Researcher: The target is a ferritin/DPS domain-containing protein from Candidatus Tectomicrobia: MAASQKTYRYKDQTFGSEREMVMHLLDDYRCVEGFAAQYLGAWKAISKEACVTGGLRTVCGREQLHADLLEARLRELGGTPQCKVPEERLAEMDYYGSEDHSDIEKLGKIASRLQEPEKVLQFLSQAIEQIDEDRDTRELLATILDDERSTIQWVLASWEDLKPQA

The starting binder is: MSLKDIILEKLKKFESIENEEEQEEMFEEIRDLVRSSIKEGSGGNFRELLKLYKRLFRRFRRR

Computed backbone of the complex, before any changes:
């Protein structure tokens, strides 16, 4: 009976080794973070509310550097970027970059997806828990997790401050 | 002077800036230099890049 075998999970996929999970995660998540930086950058460029513009500068910069660091680690481990943003996601660039939608509308749309922060971040926290050998990747992901908690808190607080009251 | 040394020098100056607009300008400059360091194919220095990133964002924690 093989009682010591271990499998690794990232989102809805299973891997036979820590390295296989890590290589997939680094490629997938750099793609996700890089695209977030793009549509948040488009929003930042036309944002009208000063408190929203200020927060977007910080968040957009963090998302971009997260993507850059994830790619750097991927390449250090011998991988190359393969994941691409699905074409249907390009509508997010149009939405957040459009003056037809207010900062308040855009905040509300994002905030509606973030009402349970730890559930939203569970894919990341579960991946971190599985990493024992690759301490550099583990430290990177823990740093990103902390930053993502701060980003979510900023979004939710901004939405509470600016949302219609009655 | 290496790119890393330039980044470290600018981080020291960034720590002393109190004007909000100057802070943002220096932050963006350092961020772009960190991105350039990554793109130069400096994969063998990942730990140092992560340290620079953490130092860059230290000021944004709990003002």
């Amino acid at each position: 009976m093989a009682a010591s075998q271990k499998t690794y999970r990232y989102k809805d996929q299973t891997f036979g080794s820590e390295r296989e999970m890590v290589m997939h995660l680094l490629d997938d998540y750099r793609c996700v973070e890089g695209f977030a930086a793009q549509y948040l950058g488009a929003w930042k460029a036309i944002s009208k509310e000063a408190c929203v513009t200020g927060g977007l500068r910080t968040v957009c910069g963090r998302e971009q550097l997260h993507a850059d660091l994830l790619e750097a680690r991927l390449r250090e481990l011998g991988g190359t970027p393969q994941c691409k943003v699905p074409e249907e996601r390009l509508a997010e660039m149009d939405y957040y970059g459009s003056e037809d939608h207010s900062d308040i509308e855009k905040l509300g749309k994002i905030a509606s997806r973030l009402q349970e922060p730890e559930k939203v971040l569970q894919f990341l926290s579960q991946a971190i828990e599985q990493i024992d050998e690759d301490r550099d990747t583990r430290e990177l992901l823990a740093t990103i997790l902390d930053d993502e908690r701060s980003t979510i808190q900023w979004v939710l607080a901004s939405w509470e401050d600016l949302k219609p009251q009655a | 002077m290496s790119l890393k040394d330039i980044i470290l020098e600018k981080l020291k100056k960034f720590e002393s800036i109190e004007n909000e607009e100057e802070q943002e300008e220096m932050f963006e400059e350092i961020r772009d230099l960190v991105r350039s360091s990554i793109k130069e194919g400096s994969g063998g220095n990942f730990r140092e890049l992560l340290k620079l990133y953490k130092r860059l964002f230290r000021r944004f924690r709990r003002r």

Modeller: None of these binders has been made or tested, so all structures and binding effects are predictions.

Researcher: Take R35F/L56I/R61T in the binder. R35 touches the target's Q64 and pairs with its D68, L56 grazes its L65, and R61 pairs with its D146 and D147.

Modeller: This variant comes out behind in the prediction. F35 rests against D68, I56 makes no lasting contact, and T61 forms a backbone hydrogen bond to target T58. Losing both arginines' salt bridges probably hurts, and binder E24 also loses its bridge to target R57.

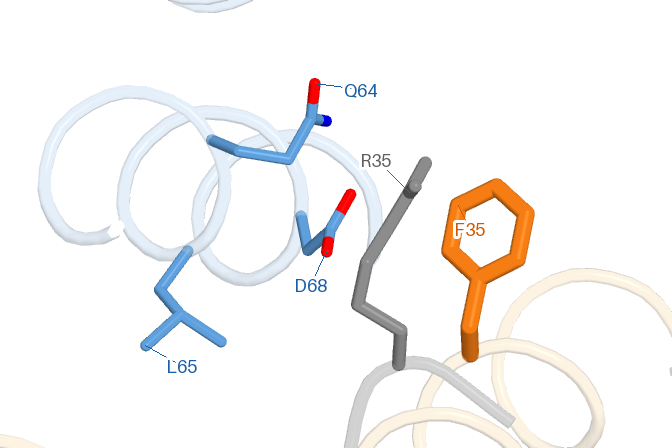
R35F near target Q64, L65 and D68, with the old side chain gray, the new one orange and target residues blue. These views use one predicted model apiece and draw its polar contacts as dashes; some don't hold up in repeat predictions, and the text doesn't count them.

Researcher: What about E24I/R35E/Y53F? E24 pairs with target R57, and R35 with D68. Y53 lies against target L65, H66, L69 and T143, hydrogen-bonding to H66 and D147.

Modeller: The prediction is about level, so the starting binder remains the working design. F53 keeps the packing without the hydrogen bonds, I24 touches target G54 and R57, and E35 brings a like charge near D68. Binder E21 and E28 now pair with R57, perhaps offsetting the losses.

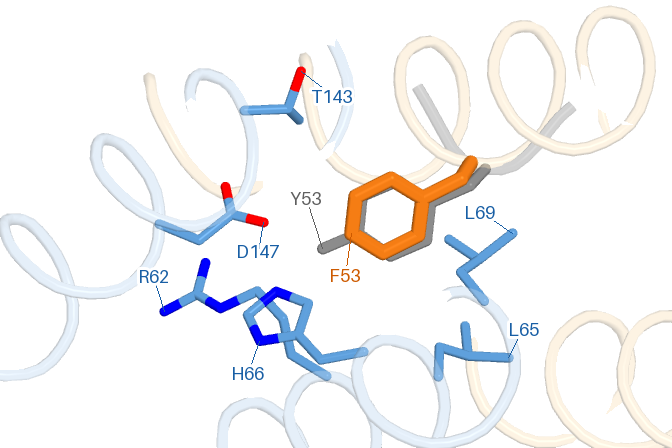
Y53F with target H66, L69, T143 and D147.

Researcher: And L50K/F57W? Binder L50 touches target E139 and L140, while F57 touches target R62 and L65.

Modeller: Again, little changes in predicted binding, and neither is kept. K50 pairs with E139, and the larger W57 adds target H66, L69, T143 and a hydrogen bond to D147. But the binder shifts and Y53 loses its bond to H66, so gains and losses may cancel.

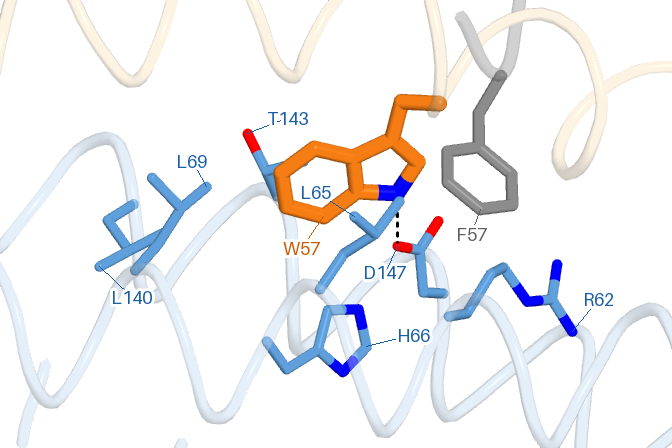
F57W with target R62, L65, H66 and D147.

Researcher: How does R35F/F46L fare? R35 pairs with target D68, and F46 sits against target L69, R73, D136 and L140.

Modeller: It comes out far behind, with no reliable predicted placement on the target. There are no contacts to interpret, though removing a salt bridge and a large ring together could leave too little anchorage.

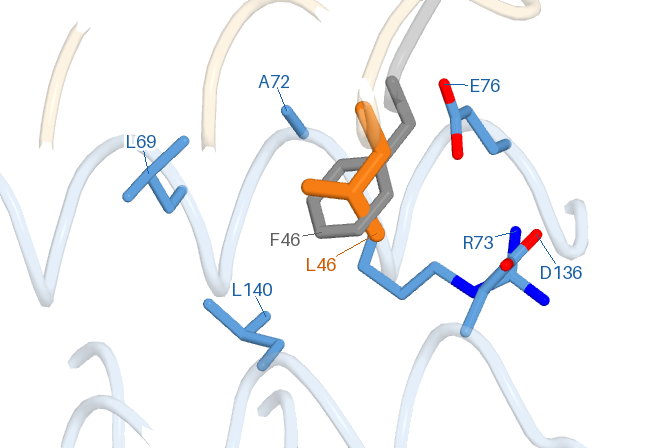
F46L with target L69, R73, D136 and L140.

Researcher: Consider F46Y/R47S/R61K. F46 occupies that same patch, R47 pairs with target D136, and R61 with target D146 and D147.

Modeller: The prediction puts it behind. K61 preserves both salt bridges, but S47 loses contact. Y46 hydrogen-bonds to the backbone of target L69 and leaves D136. Losing both contacts with D136 is a plausible cost.

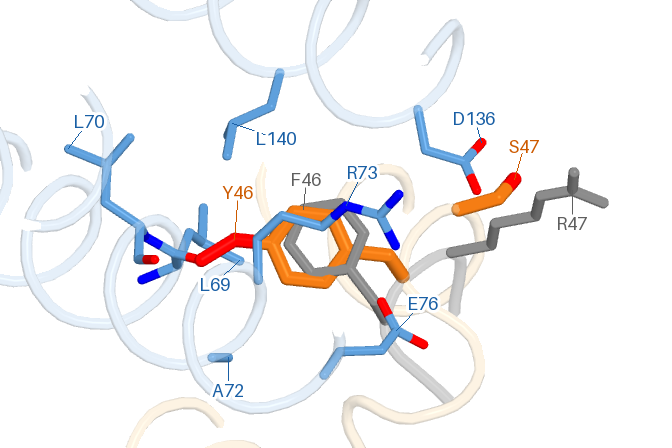
F46Y and R47S with target L69, R73, D136 and L140.

Researcher: What of V34Q/F46Y/F60H? V34 skims target L65, F46 lies by target L69 and L140, and F60 rests on target T58.

Modeller: That one falls far behind in the prediction. Q34 still only skims L65, H60 hydrogen-bonds to T58, and Y46 bonds to target D136's backbone but leaves L69. All three become more polar, and the new bonds may not repay the cost of shedding water.

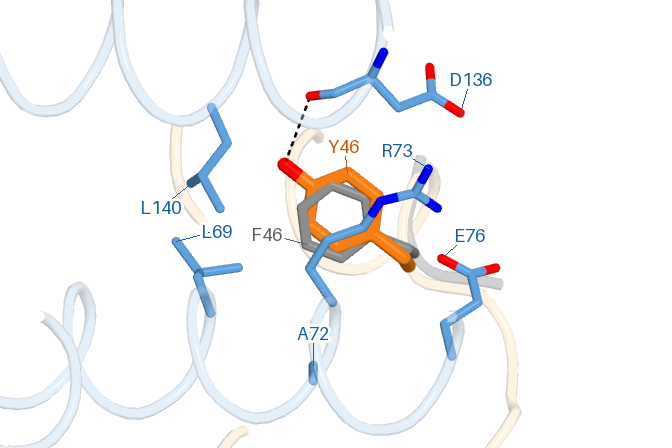
F46Y with target L69, R73, D136 and L140.

Researcher: Next is E28D/R31H/L50V. E28 just reaches target R57, R31 lies against target L65, and L50 touches target E139 and L140.

Modeller: It comes out far ahead in the prediction and becomes the working design. D28 pairs with R57. H31 fits against target G61, Q64 and L65, hydrogen-bonding to the backbone that glycine leaves accessible. V50 makes only light contact, while binder Y53 and F57 touch more of the target. Three smaller side chains may let the helices settle closer, though none can be credited alone.

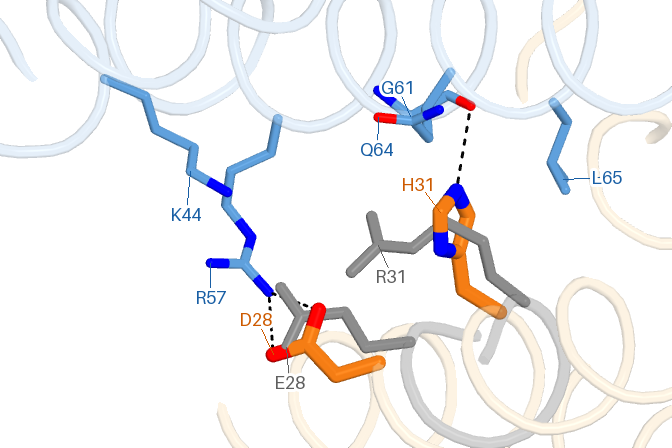
R31H and E28D with target R57, G61, Q64 and L65.

Researcher: From there, F46N/V50F? F46 still covers target L69, R73, D136 and L140, and V50 brushes target L69, L140 and T143.

Modeller: Predicted binding falls far behind. N46 merely grazes L69, while F50 moves against target L65, H66, L69 and T143. The binder shifts and Y53 loses H66. The new ring probably crowds Y53's site while the old ring's patch goes uncovered.

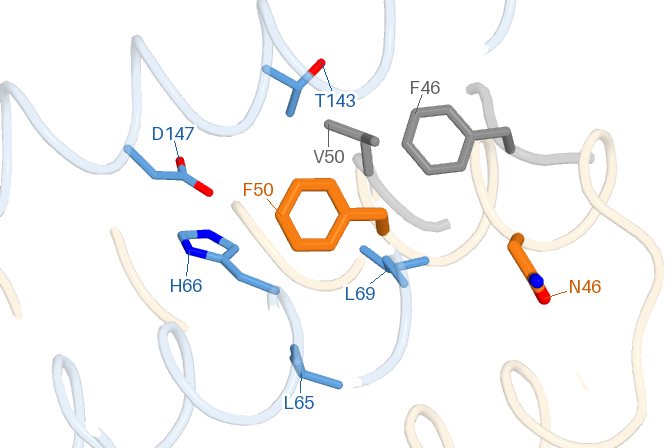
V50F and F46N near target L65, H66, L69 and T143, with the old binder overlaid on the new pose.

Researcher: And K54E/L56M? K54 pairs with target E139 and touches T143, and L56 grazes target L65.

Modeller: This also comes out far behind in the prediction. E54 hydrogen-bonds to T143 and M56 rests against L65, but the bridge to E139 disappears, as does binder D28's to target R57. A negative charge probably suits this acidic stretch poorly.

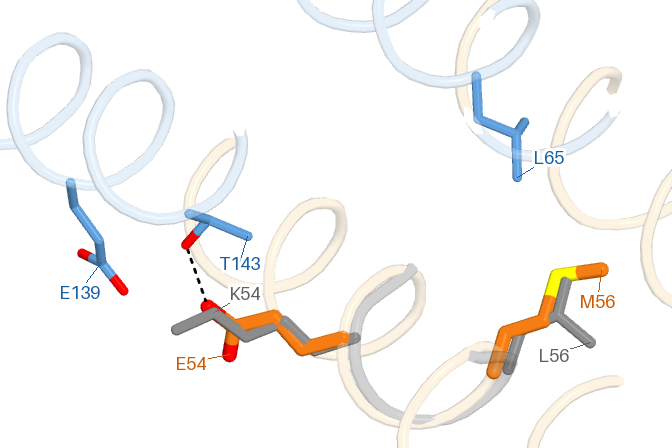
K54E and L56M with target L65, E139 and T143.

Researcher: What happens with D28H/R62F? Binder D28 pairs with target R57, and binder R62 has no lasting contact.

Modeller: The variant lands far behind in the prediction. F62 finds a broad target patch including T58, V59 and W154, but H28 loses R57, and binder R61 loses its bridge to target D147. The extra surface apparently cannot replace those charge pairs.

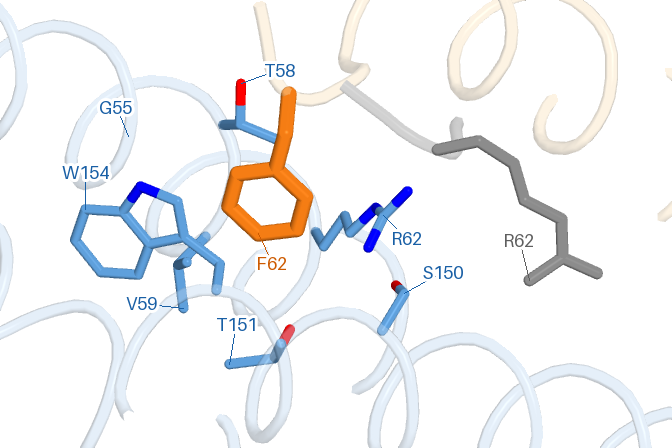
R62F near target T58, V59 and W154, with the old binder overlaid on the new pose.

Researcher: Take E24R/K39E/R61F. E24 makes a backbone hydrogen bond with target R57, K39 skims target D68, and R61 pairs with target D146 and D147.

Modeller: In the prediction it is far behind. R24 puts positive charge beside R57, which loses its bridge to binder D28, and E39 makes no contact. F61 trades the aspartates for target T58, V59, R62 and W154. Repulsion and lost salt bridges likely outweigh that packing.

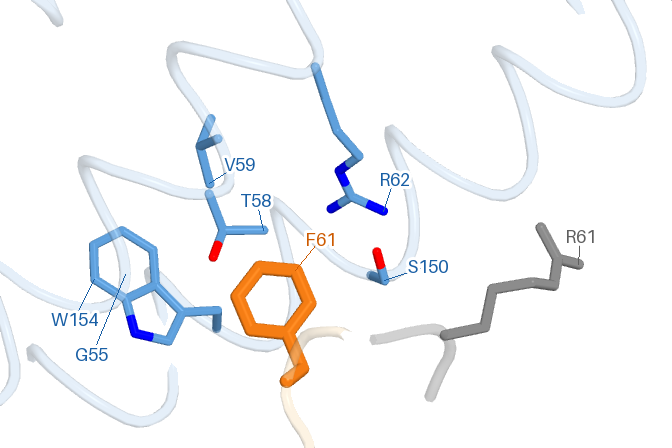
R61F near target T58, V59, R62 and W154, with the old binder overlaid on the new pose.

Researcher: How about F46M/F57E? F46 covers the patch around target L69 and L140, and F57 lies over target T58, G61, R62 and L65.

Modeller: It comes out behind in the prediction, with the binder shifted. M46 reaches only target L69 and A72. E57 pairs with R62 but sits near target D147's like charge and leaves L65. Both positions seem better served by broad nonpolar rings.

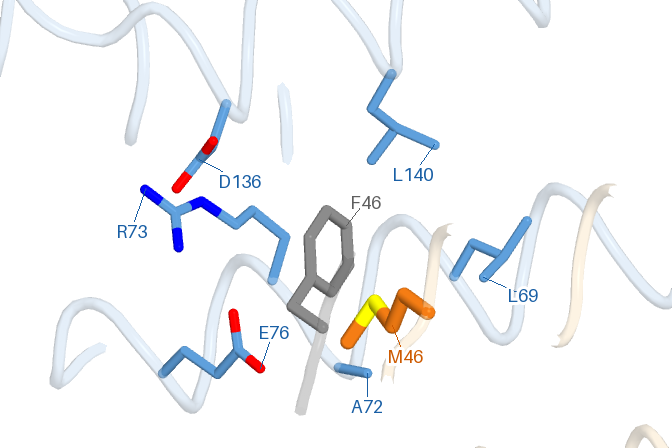
F46M with target L69, A72, R73 and L140.

Researcher: And E24N/N45T? E24 lies against target R57 with a backbone hydrogen bond, while N45, in a binder loop, has no lasting contact.

Modeller: The prediction puts this ahead, making it the working design. N24 keeps the backbone bond and adds another hydrogen bond to R57, whose charge binder D28 already matches. That is the visible gain, although T45, still out of contact, could help by shaping the loop.

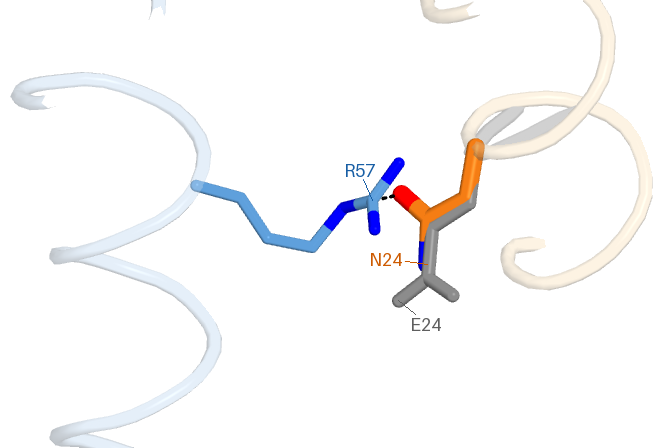
E24N with target R57.

Researcher: What about E40S/L49M/R63P? Binder E40 and R63 make no lasting contact, and L49 grazes target L69.

Modeller: It comes out about level in the prediction and is not kept. S40 and P63 stay clear of the target, and M49 grazes L69 as before. These peripheral positions appear tolerant.

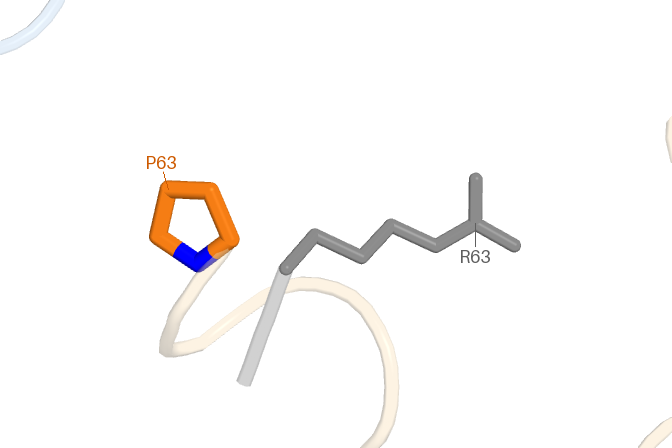
R63P, with no target residue near enough to draw.

Researcher: Consider I38V/V50L/R55S. I38 touches target D68 and L69, V50 brushes target L69 and L140, and R55 has no lasting contact.

Modeller: Here the prediction drops far behind. V38 keeps both neighbours, L50 presses against target E139, L140 and T143, and S55 stays clear. Binder N24 loses its backbone bond to target R57. Restoring leucine may disturb the closer fit, but the contacts do little to explain so large a drop.

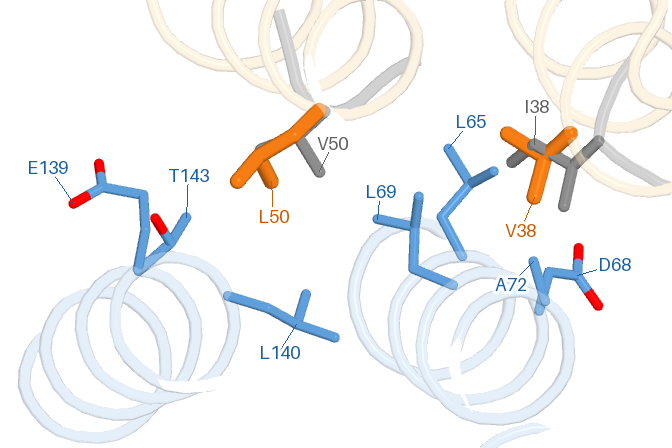
I38V and V50L with target D68, L69, E139, L140 and T143.

Researcher: And F27R/F46Y/F57N? F27 skims target R57, F46 covers target L69, R73, D136 and L140, and F57 spans target T58, G61, R62 and L65.

Modeller: This one comes out far behind in the prediction. R27 just reaches T58, Y46 keeps only R73 and L140, and N57 swaps its packing for a hydrogen bond to R62. Binder N24 and H31 each lose a hydrogen bond too, suggesting that the reduced nonpolar contact loosens the wider interface.

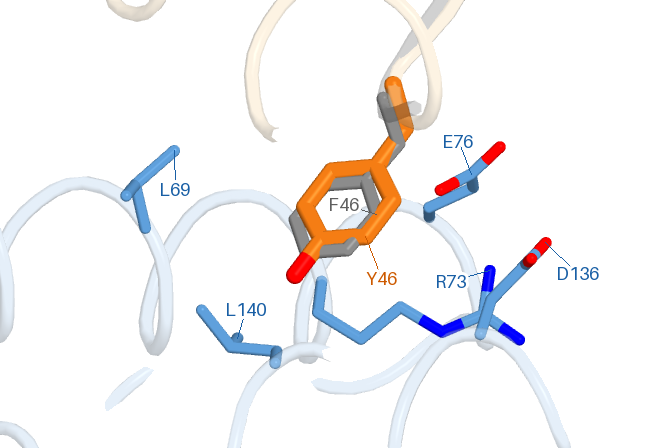
F46Y with target L69, R73, D136 and L140.

Researcher: What does H31I/K54Y do? H31 touches target G61, Q64 and L65, bonding to G61's backbone, and K54 rests on target T143.

Modeller: The prediction places it far behind. Y54 hydrogen-bonds to T143, while I31 keeps G61 and L65 but loses Q64, and its side chain cannot hydrogen-bond. Binder N24's backbone bond also goes. Losing these bonds, or the positive charge near target E139, may be responsible.

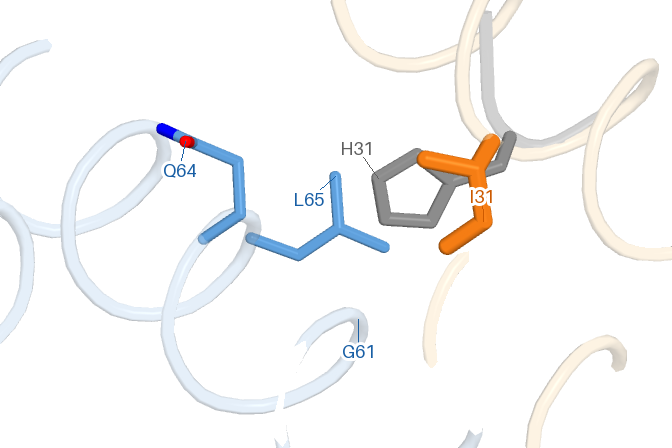
H31I with target G61, Q64 and L65.

Researcher: How about D28Y/R35K/Y53W? D28 pairs with target R57, and R35 with target D68. Y53 nestles among target R62, L65, L69 and T143, bonding to H66 and D147.

Modeller: It comes out far behind, and the prediction finds no dependable binding position. Tryptophan may be too bulky here, and Y28 cannot form a salt bridge, but there are no contacts to confirm either explanation.

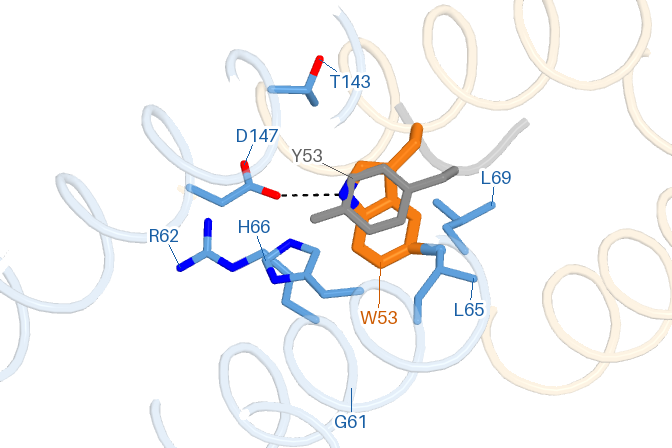
Y53W with target L65, H66, L69, T143 and D147.

Researcher: Which design is best overall?

Modeller: The one carrying E24N/E28D/R31H/N45T/L50V, far ahead of the start in the prediction and confidently placed: MSLKDIILEKLKKFESIENEEEQNEMFDEIHDLVRSSIKEGSGGTFRELVKLYKRLFRRFRRR

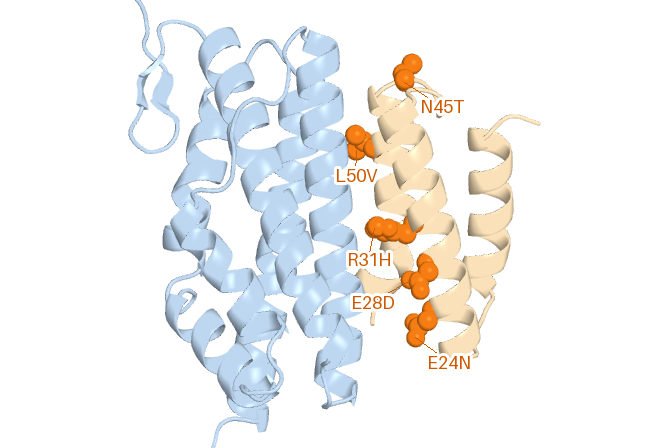
The final complex, with the target pale blue, the binder pale orange and changed side chains as orange spheres.

Researcher: What does this target want from a binder?

Modeller: The predictions favor an aromatic core on the binder's third helix: F46 against target L69 and L140, Y53 by target H66 and D147, and F57 over target R62 and L65, with a small V50 among them. Every variant replacing F46 comes out behind, though always alongside other substitutions. Variants with F53 or W57 hold level.

On the second helix, they favor N24 and D28 facing target R57, H31 bonding to target G61's backbone, and nonpolar V34 and I38 by target L65 and L69. Positive side chains at binder 35, 47, 54 and 61 suit the target's acidic D68, D136, E139 and D146.

They disfavor positive charge beside target R57, negative charge at binder 54, added bulk at 50, and trading core rings or salt bridges for extra contacts elsewhere.